A protein surface that mixes greasy side chains with charged ones sets a binder two tasks at once: it has to shield the hydrocarbon from water while leaving each charge either solvated or paired. The target here, a DNA-binding MarR family transcriptional regulator from Streptomyces, presents such a surface, a largely helical site where aliphatic residues and tyrosines lie among lysine, arginine and aspartate. The binder is a 63-residue miniprotein of three helices. All structures and binding effects described here are predicted by computation, and none has been measured in a laboratory.

The target sequence is: MATHTAQNTRYEELARQLTGIGAVKRDLARILPPHCPPGAAAVLTVLDRHGEMRLSRLTEYMAVDISVSSRHVAHVAQRGWIDRETDPGDGRCRILRLTDEGRAVLTELGARYTDALEKALADWSAEDIDALNTLLARLRSSF

The starting binder is: RRRRKRRNREFLERVFEEEQEWGKKNGDPKRAAFAFLHNWLAVDVDPDDDVIALLKFLELLKQ

Folding the sequences together gives this model.
Amino acid sequence: MATHTAQNTRYEELARQLTGIGAVKRDLARILPPHCPPGAAAVLTVLDRHGEMRLSRLTEYMAVDISVSSRHVAHVAQRGWIDRETDPGDGRCRILRLTDEGRAVLTELGARYTDALEKALADWSAEDIDALNTLLARLRSSF
Amino acid sequence: RRRRKRRNREFLERVFEEEQEWGKKNGDPKRAAFAFLHNWLAVDVDPDDDVIALLKFLELLKQ
């Protein structure tokens, strides 16, 4: 039955496409330079948006365990992208602040994304994105 | 039940709303999209939530 076979092929292709989204996420992560993995970039981004803060506050923004945020903070501090100052009012607390070098990293990341994504998405329109959102929302509501 | 992945989904929803507002206010949808992307790449969510995150990133990028 040609109609049954064609329908089965479409469902198989859809399943492959949905499974392949993980590959897209990995491709986007590869745009980042090796010395600035996603967790490091996230720390710099939070400090850029919200200003200097304590590690506990940063951990809340990032929605990760403090051990995870602490590792990312150590990485970016080692690179000179943030400063870690002891809070004068509490010697156990550290204030995290983005440096000029850290701001320069965020600018570099923006240039990398712009270069890579302009080519990949050059023929995508807002209407294409809206159509995809509509169809995926419809798919999600069907289950 | 994956509690951490549910928290990460809720986290990305908050980040999307914040960056959408920030991008509009500052007239800079690309920087808003890249800030969202950094947070998305840093966390783990279920595969269907990765699909939603990709769409939200594209929405920010192309607004």

Each mutant is made from, and compared with, the best design so far, called the parent.

The binder is first altered in its third helix, leucine 54 to glutamine and leucine 58 to glycine, and its predicted grip is greatly loosened. In the parent, Leu54 rests against the target's Ile21 and Val24, and Leu58 against its Ile129. The mutant cannot be placed reliably on the target. Glutamine brings polarity to a greasy patch and glycine tends to destabilize helices, so either could be responsible. The parent is kept.

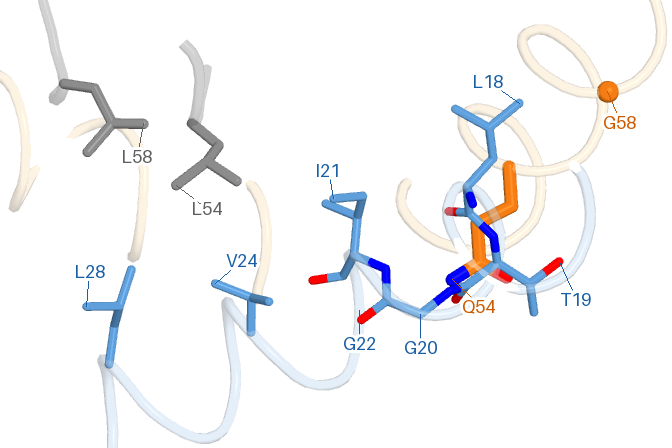
Leucine 54 to glutamine and leucine 58 to glycine, overlaid on the parent's pose, with old side chains gray, new ones orange and target residues, including Ile21, Val24 and Leu28, blue. Each close-up shows one of several predicted models, with close polar atoms joined by dashes; the text counts only contacts that most of the models share.

When arginine 1 is changed to serine and valine 51 to alanine, contact with the target should strengthen. Residue 1 has no lasting partner in either form. In the third helix, Val51 touches the target's Ile21 and Leu136, whereas alanine reaches only Ile21. These contacts do not explain the gain, and neither replacement can be credited alone. Both are carried forward.

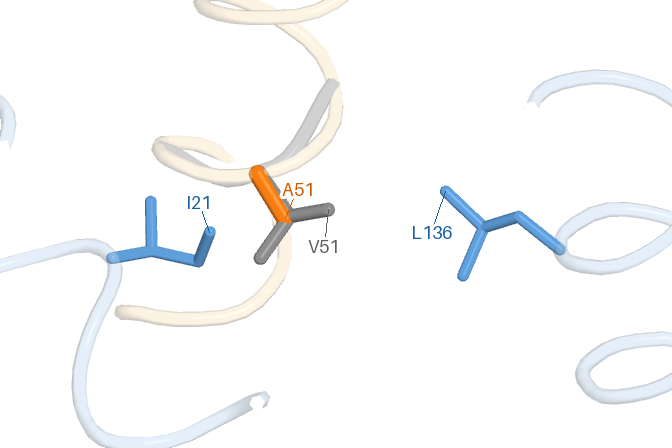
Valine 51 to alanine, beside the target's Ile21 and Leu136.

With arginine 4 to tyrosine and tryptophan 40 to glutamine in place, the binder is predicted to bind far worse. Position 4 gives up only a glancing contact with the target's Asp65. Trp40, in the second helix, lies against the target's Lys25 and Leu28, while glutamine offers just a backbone hydrogen bond to Lys25. The binder's Leu37 and Lys62 also lose packing. Removal of the broad indole ring is the likelier cause, and the pair is discarded.

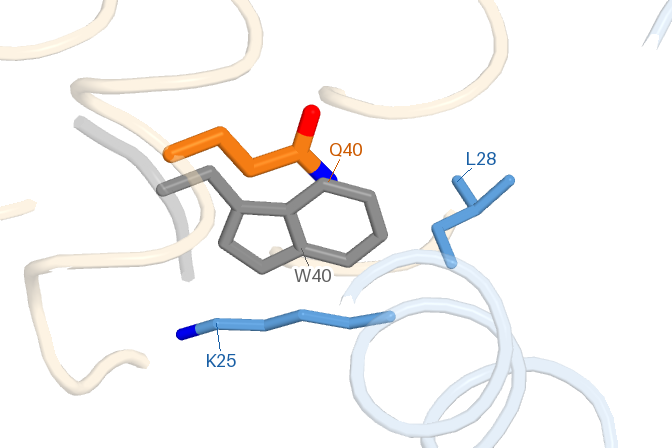
Tryptophan 40 to glutamine, with the target's Lys25 and Leu28.

Changing phenylalanine 57 to arginine sharply loosens the modelled grip. This third-helix ring leans on the target's Leu117, and with arginine no dependable binding arrangement emerges. A charged group is probably ill suited to such nonpolar surroundings, so phenylalanine stays.

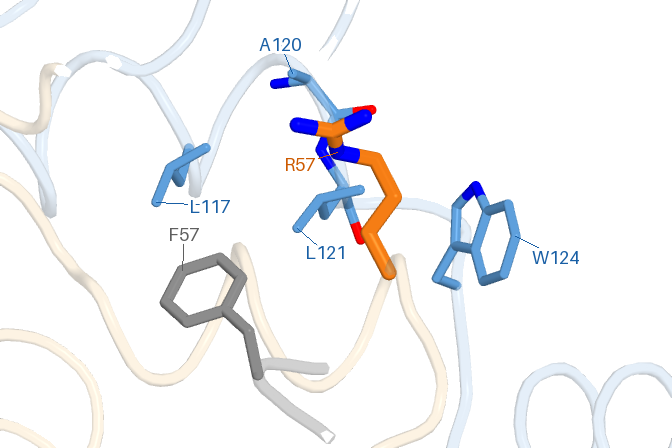
Phenylalanine 57 to arginine, overlaid on the parent's pose near the target's Leu117, Ala120, Leu121 and Trp124.

When histidine 38 is changed to serine, binding is expected to weaken. From the second helix, histidine fits against the target's Ala41, Leu109 and Tyr113 and hydrogen-bonds to its Thr45 and Tyr113. Serine retains Ala41 and Thr45 but appears too short to engage Tyr113, which may account for the decline. New hydrogen bonds from the binder's Glu18 to the target's His50 and Tyr61 do not make up the difference, and the parent stands.

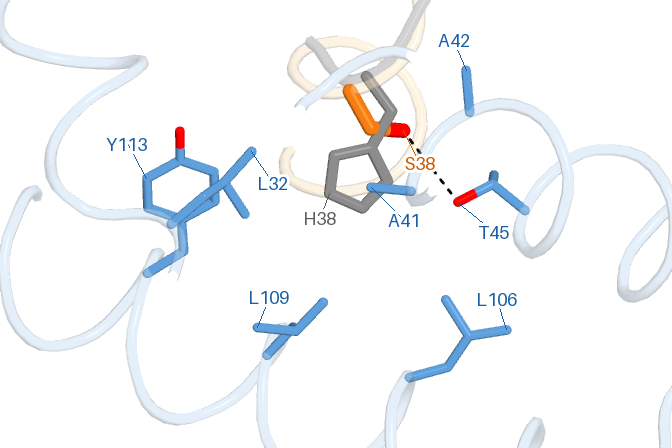
Histidine 38 to serine, among the target's Ala41, Thr45, Leu109 and Tyr113.

Carrying glutamate 19 to arginine and phenylalanine 34 to valine, the binder is computed to bind much worse. Glu19, in the first helix, forms a salt bridge with the target's Arg49, and Phe34, in the second, covers its Gly110 and Tyr113. The mutant finds no convincing position and is dropped. Charge repulsion and the loss of an aromatic face may both contribute.

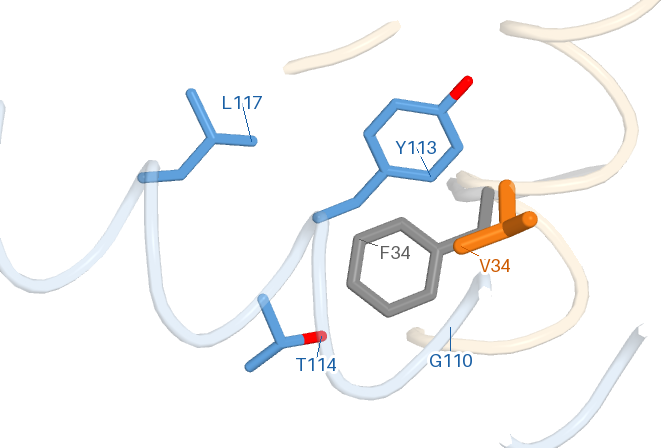
Phenylalanine 34 to valine, near the target's Gly110, Tyr113, Thr114 and Leu117.

Replacing leucine 41 with alanine greatly loosens the predicted hold. This second-helix leucine nestles among the target's Lys25, Leu28, Ala29 and Pro38, and without it the binder's placement becomes uncertain. A methyl group presumably cannot fill that hollow, which suggests that nonpolar character needs sufficient volume here. Leucine is retained.

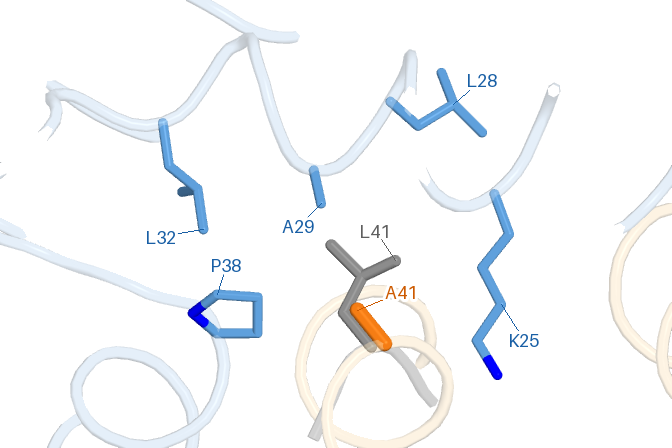
Leucine 41 to alanine, with the target's Lys25, Leu28, Ala29 and Pro38.

When asparagine 39 is changed to methionine, the modelled interaction strengthens. Asparagine, in the second helix, only grazes the target's Ala42, Thr45 and Val46. Methionine settles against these residues and extends to the target's Met62. Its long, flexible side chain probably matches this mostly nonpolar patch better than an amide, which is costly to remove from water. This mutant becomes the parent.

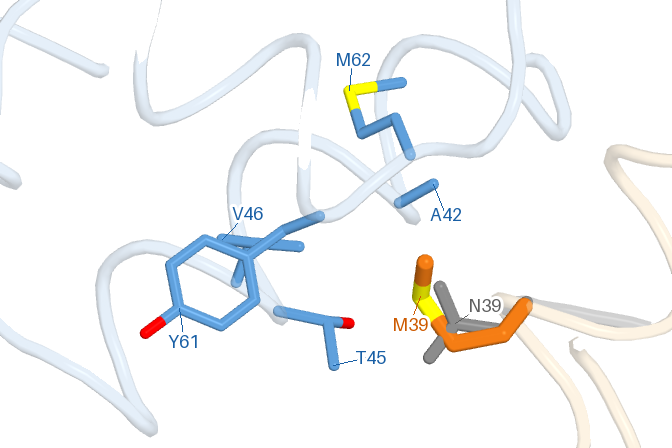
Asparagine 39 to methionine, beside the target's Ala42, Thr45, Val46 and Met62.

With tryptophan 22 to glutamate and lysine 30 to threonine in place, the binder is expected to bind worse. Glutamate in the first helix still lies against the target's Arg49, as tryptophan does, but forms no salt bridge with it. In the second helix, threonine merely brushes the target's Thr114, where lysine pairs with its Glu118. The binder's Arg31 also loses a backbone hydrogen bond to Arg49. Either replacement could carry the cost, and neither is kept.

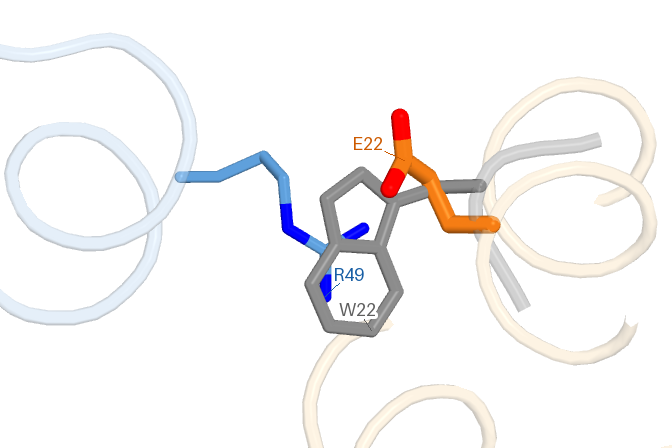
Tryptophan 22 to glutamate, next to the target's Arg49.

The binder is next altered by valine 43 to isoleucine and alanine 51 to valine, and its predicted grip stays about as it was. Loop residue 43 bonds to the target's Lys25 through its backbone, whichever side chain it bears, and residue 51 touches the target's Ile21 in both forms. Restoring valine without evident penalty cautions against crediting alanine for the earlier gain. The parent is unchanged.

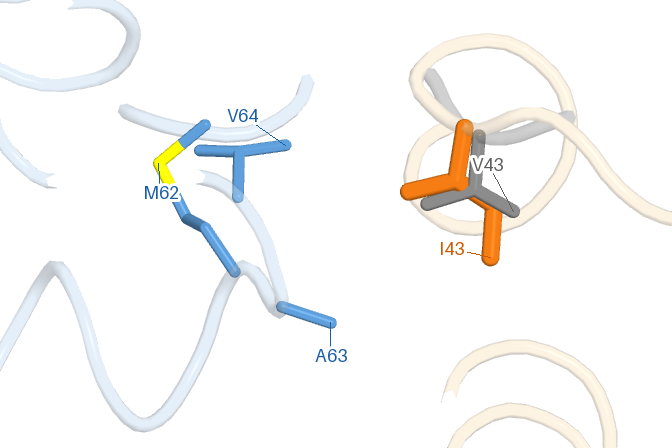
Valine 43 to isoleucine, with the target's Met62, Ala63 and Val64.

When leucine 54 is changed to phenylalanine and lysine 62 to serine, binding is predicted to strengthen. In this parent Leu54 meets only the target's Val24, whereas the larger ring spans its Ile21, Val24 and Leu28. Farther along the third helix, residues 58 and 62 let go of the target's Ile129, and the binder's Leu61 gains the target's Leu117. Fuller coverage of the aliphatic patch is a reasonable explanation, although the ring is not tested alone. Both replacements pass into the parent.

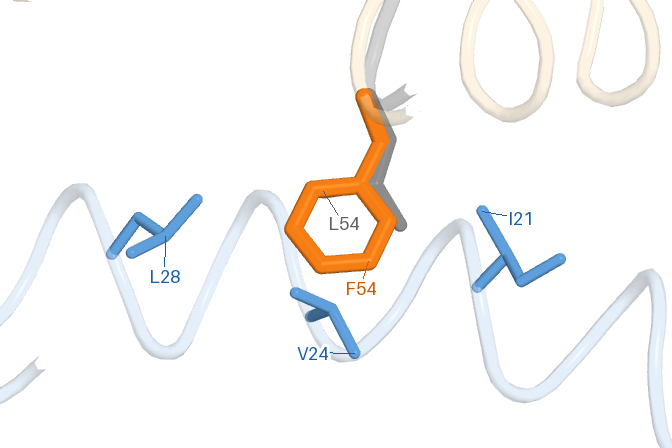
Leucine 54 to phenylalanine, beside the target's Ile21, Val24 and Leu28.

With histidine 38 changed to tryptophan, the binder is computed to bind about equally well. The hydrogen bonds to the target's Thr45 and Tyr113 disappear, but the indole keeps the packing against its Ala41, Leu109 and Tyr113 and adds Leu106 and Gly110. Extra nonpolar contact seems to offset the lost bonds. Histidine remains in the parent.

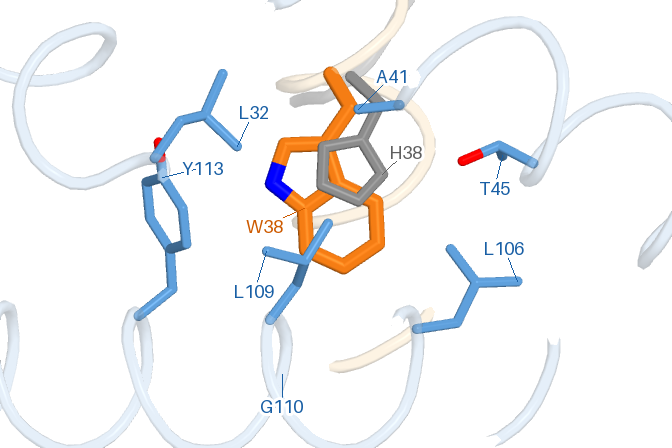
Histidine 38 to tryptophan, among the target's Ala41, Leu106, Leu109, Gly110 and Tyr113.

Changing asparagine 8 to glutamate and phenylalanine 34 to valine loosens the modelled grip. Residue 8, in the first helix, only skims the target's Ala63 either way. Valine keeps the target's Tyr113 but no longer reaches its Gly110, where the absence of a side chain leaves room for a ring. The binder's His38 also loses its hydrogen bond to Tyr113, and its Ala51 and Phe54 lose packing. The pair is rejected. Suspicion falls on Val34, though both mutants bearing it contain another replacement.

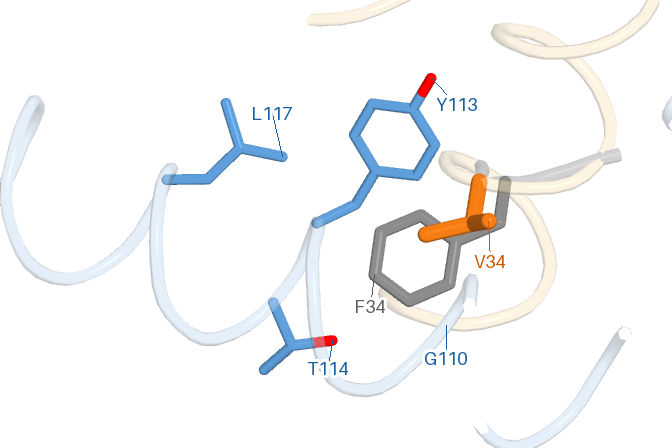
Phenylalanine 34 to valine, shown with the target's Gly110 and Tyr113.

When histidine 38 is changed to threonine, predicted binding persists essentially unchanged. Threonine sits against the target's Ala41 and Ala42 and hydrogen-bonds to its Tyr113, so a large ring is apparently dispensable. Histidine, tryptophan and threonine each engage Tyr113 in some way and serine does not, which may be the distinction that matters. The parent is retained.

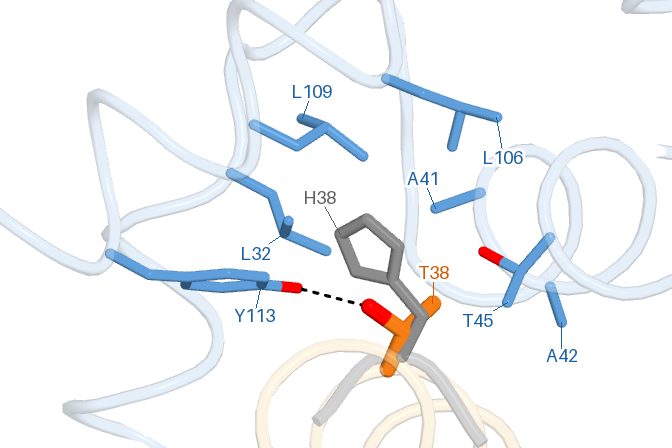
Histidine 38 to threonine, near the target's Ala41, Ala42, Thr45 and Tyr113.

With glutamate 13 to isoleucine and tryptophan 40 to lysine in place, the binder is expected to bind far worse. Glu13, in the first helix, has no regular target partner, while Trp40 covers the target's Lys25 and Leu28. The mutant yields no trustworthy complex and is set aside. Lysine removes the ring and would bring a positive charge near Lys25, so the evidence again points to position 40 without isolating it.

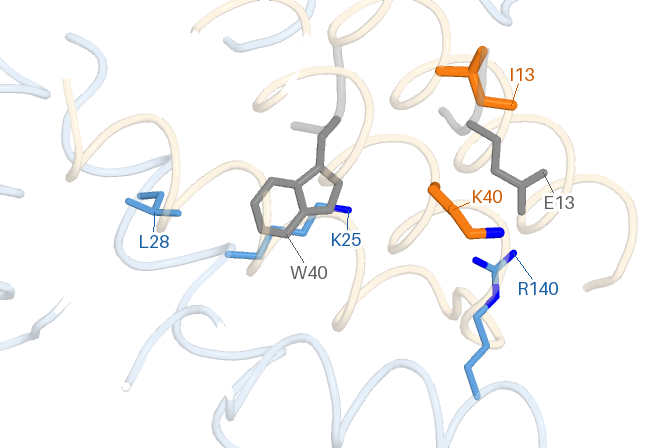
Tryptophan 40 to lysine and glutamate 13 to isoleucine, with the target's Lys25, Leu28 and Arg140.

The binder is altered by glutamate 19 to tryptophan and alanine 51 to tryptophan, and its predicted hold is loosened. Trp19 still lies against the target's Arg49 but cannot form the salt bridge. Trp51 keeps the target's Ile21 and adds packing against its Leu18 and a hydrogen bond to that residue's backbone. The lost charge pair may outweigh these additions, or the bulk at position 51 may itself be unfavorable. Neither is adopted.

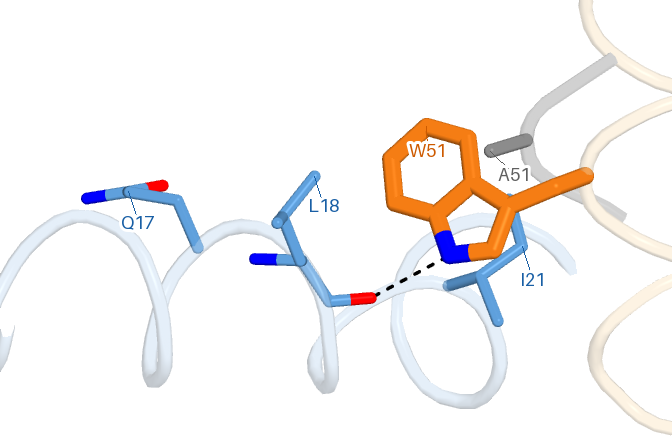
Alanine 51 to tryptophan, beside the target's Gln17, Leu18 and Ile21.

When alanine 32 is changed to glycine and alanine 35 to valine, binding is predicted to weaken greatly. Both second-helix alanines make only faint contact, Ala32 with the target's Arg49 and Ala35 with its Thr45 and Arg49. Glycine loses touch, valine presses against Thr45, and the binder's His38 and Leu61 part from the target's Leu109 and Leu117, respectively. These shifts hardly explain so large an effect. Both new residues favor helices less than alanine does, and valine may also crowd the interface. The parent stands.

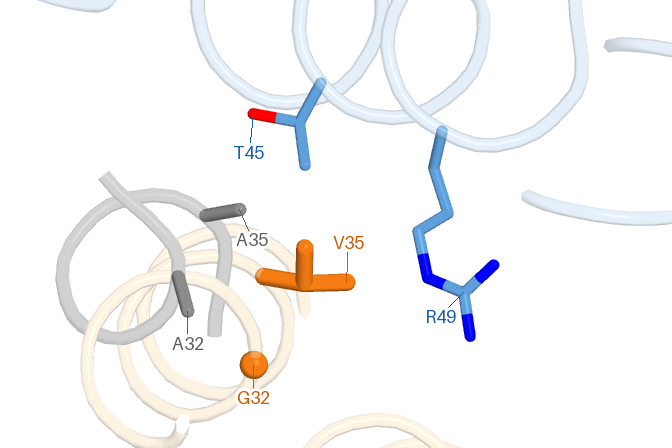
Alanine 32 to glycine and alanine 35 to valine, near the target's Thr45 and Arg49.

The best design overall thus carries arginine 1 to serine, asparagine 39 to methionine, valine 51 to alanine, leucine 54 to phenylalanine and lysine 62 to serine. It is predicted to bind far better than the starting binder, and its interface is modelled with confidence.

Its sequence is: SRRRKRRNREFLERVFEEEQEWGKKNGDPKRAAFAFLHMWLAVDVDPDDDAIAFLKFLELLSQ

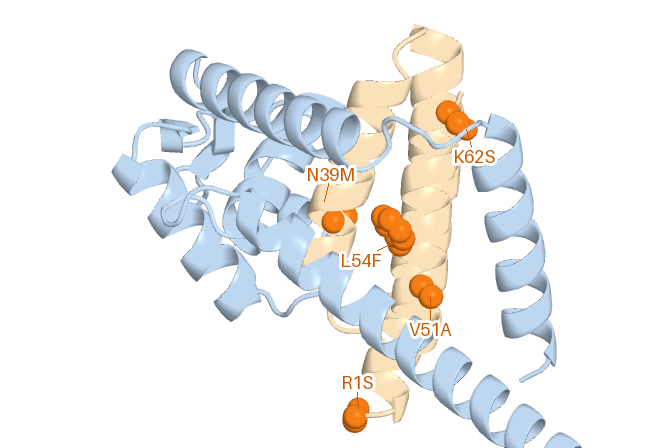
The whole final complex, with the target pale blue, the binder pale orange and the side chains that differ from the start as orange spheres.

The predictions favor a binder that lays substantial nonpolar side chains along its second and third helices. Single replacements give the firmest support: leucine at 41 in the hollow by the target's Leu28 and Pro38, methionine at 39 over its Ala42, Thr45 and Val46, and phenylalanine rather than arginine at 57, although that ring is not among the final design's main contacts. Paired replacements suggest aromatic rings at 34, 40 and 54. Position 38 accepts varied side chains, apparently provided that they engage the target's Tyr113, and alanine or valine seems to serve at 51.

Around this core, the favored design pairs its Glu19, Arg31 and Asp50 with the target's Arg49, Asp48 and Lys25, respectively. The predictions disfavor mutants that shrink the large core residues or make them polar or charged, that give up the salt bridge to Arg49, or that exchange the alanines at 32 and 35 together for glycine and valine.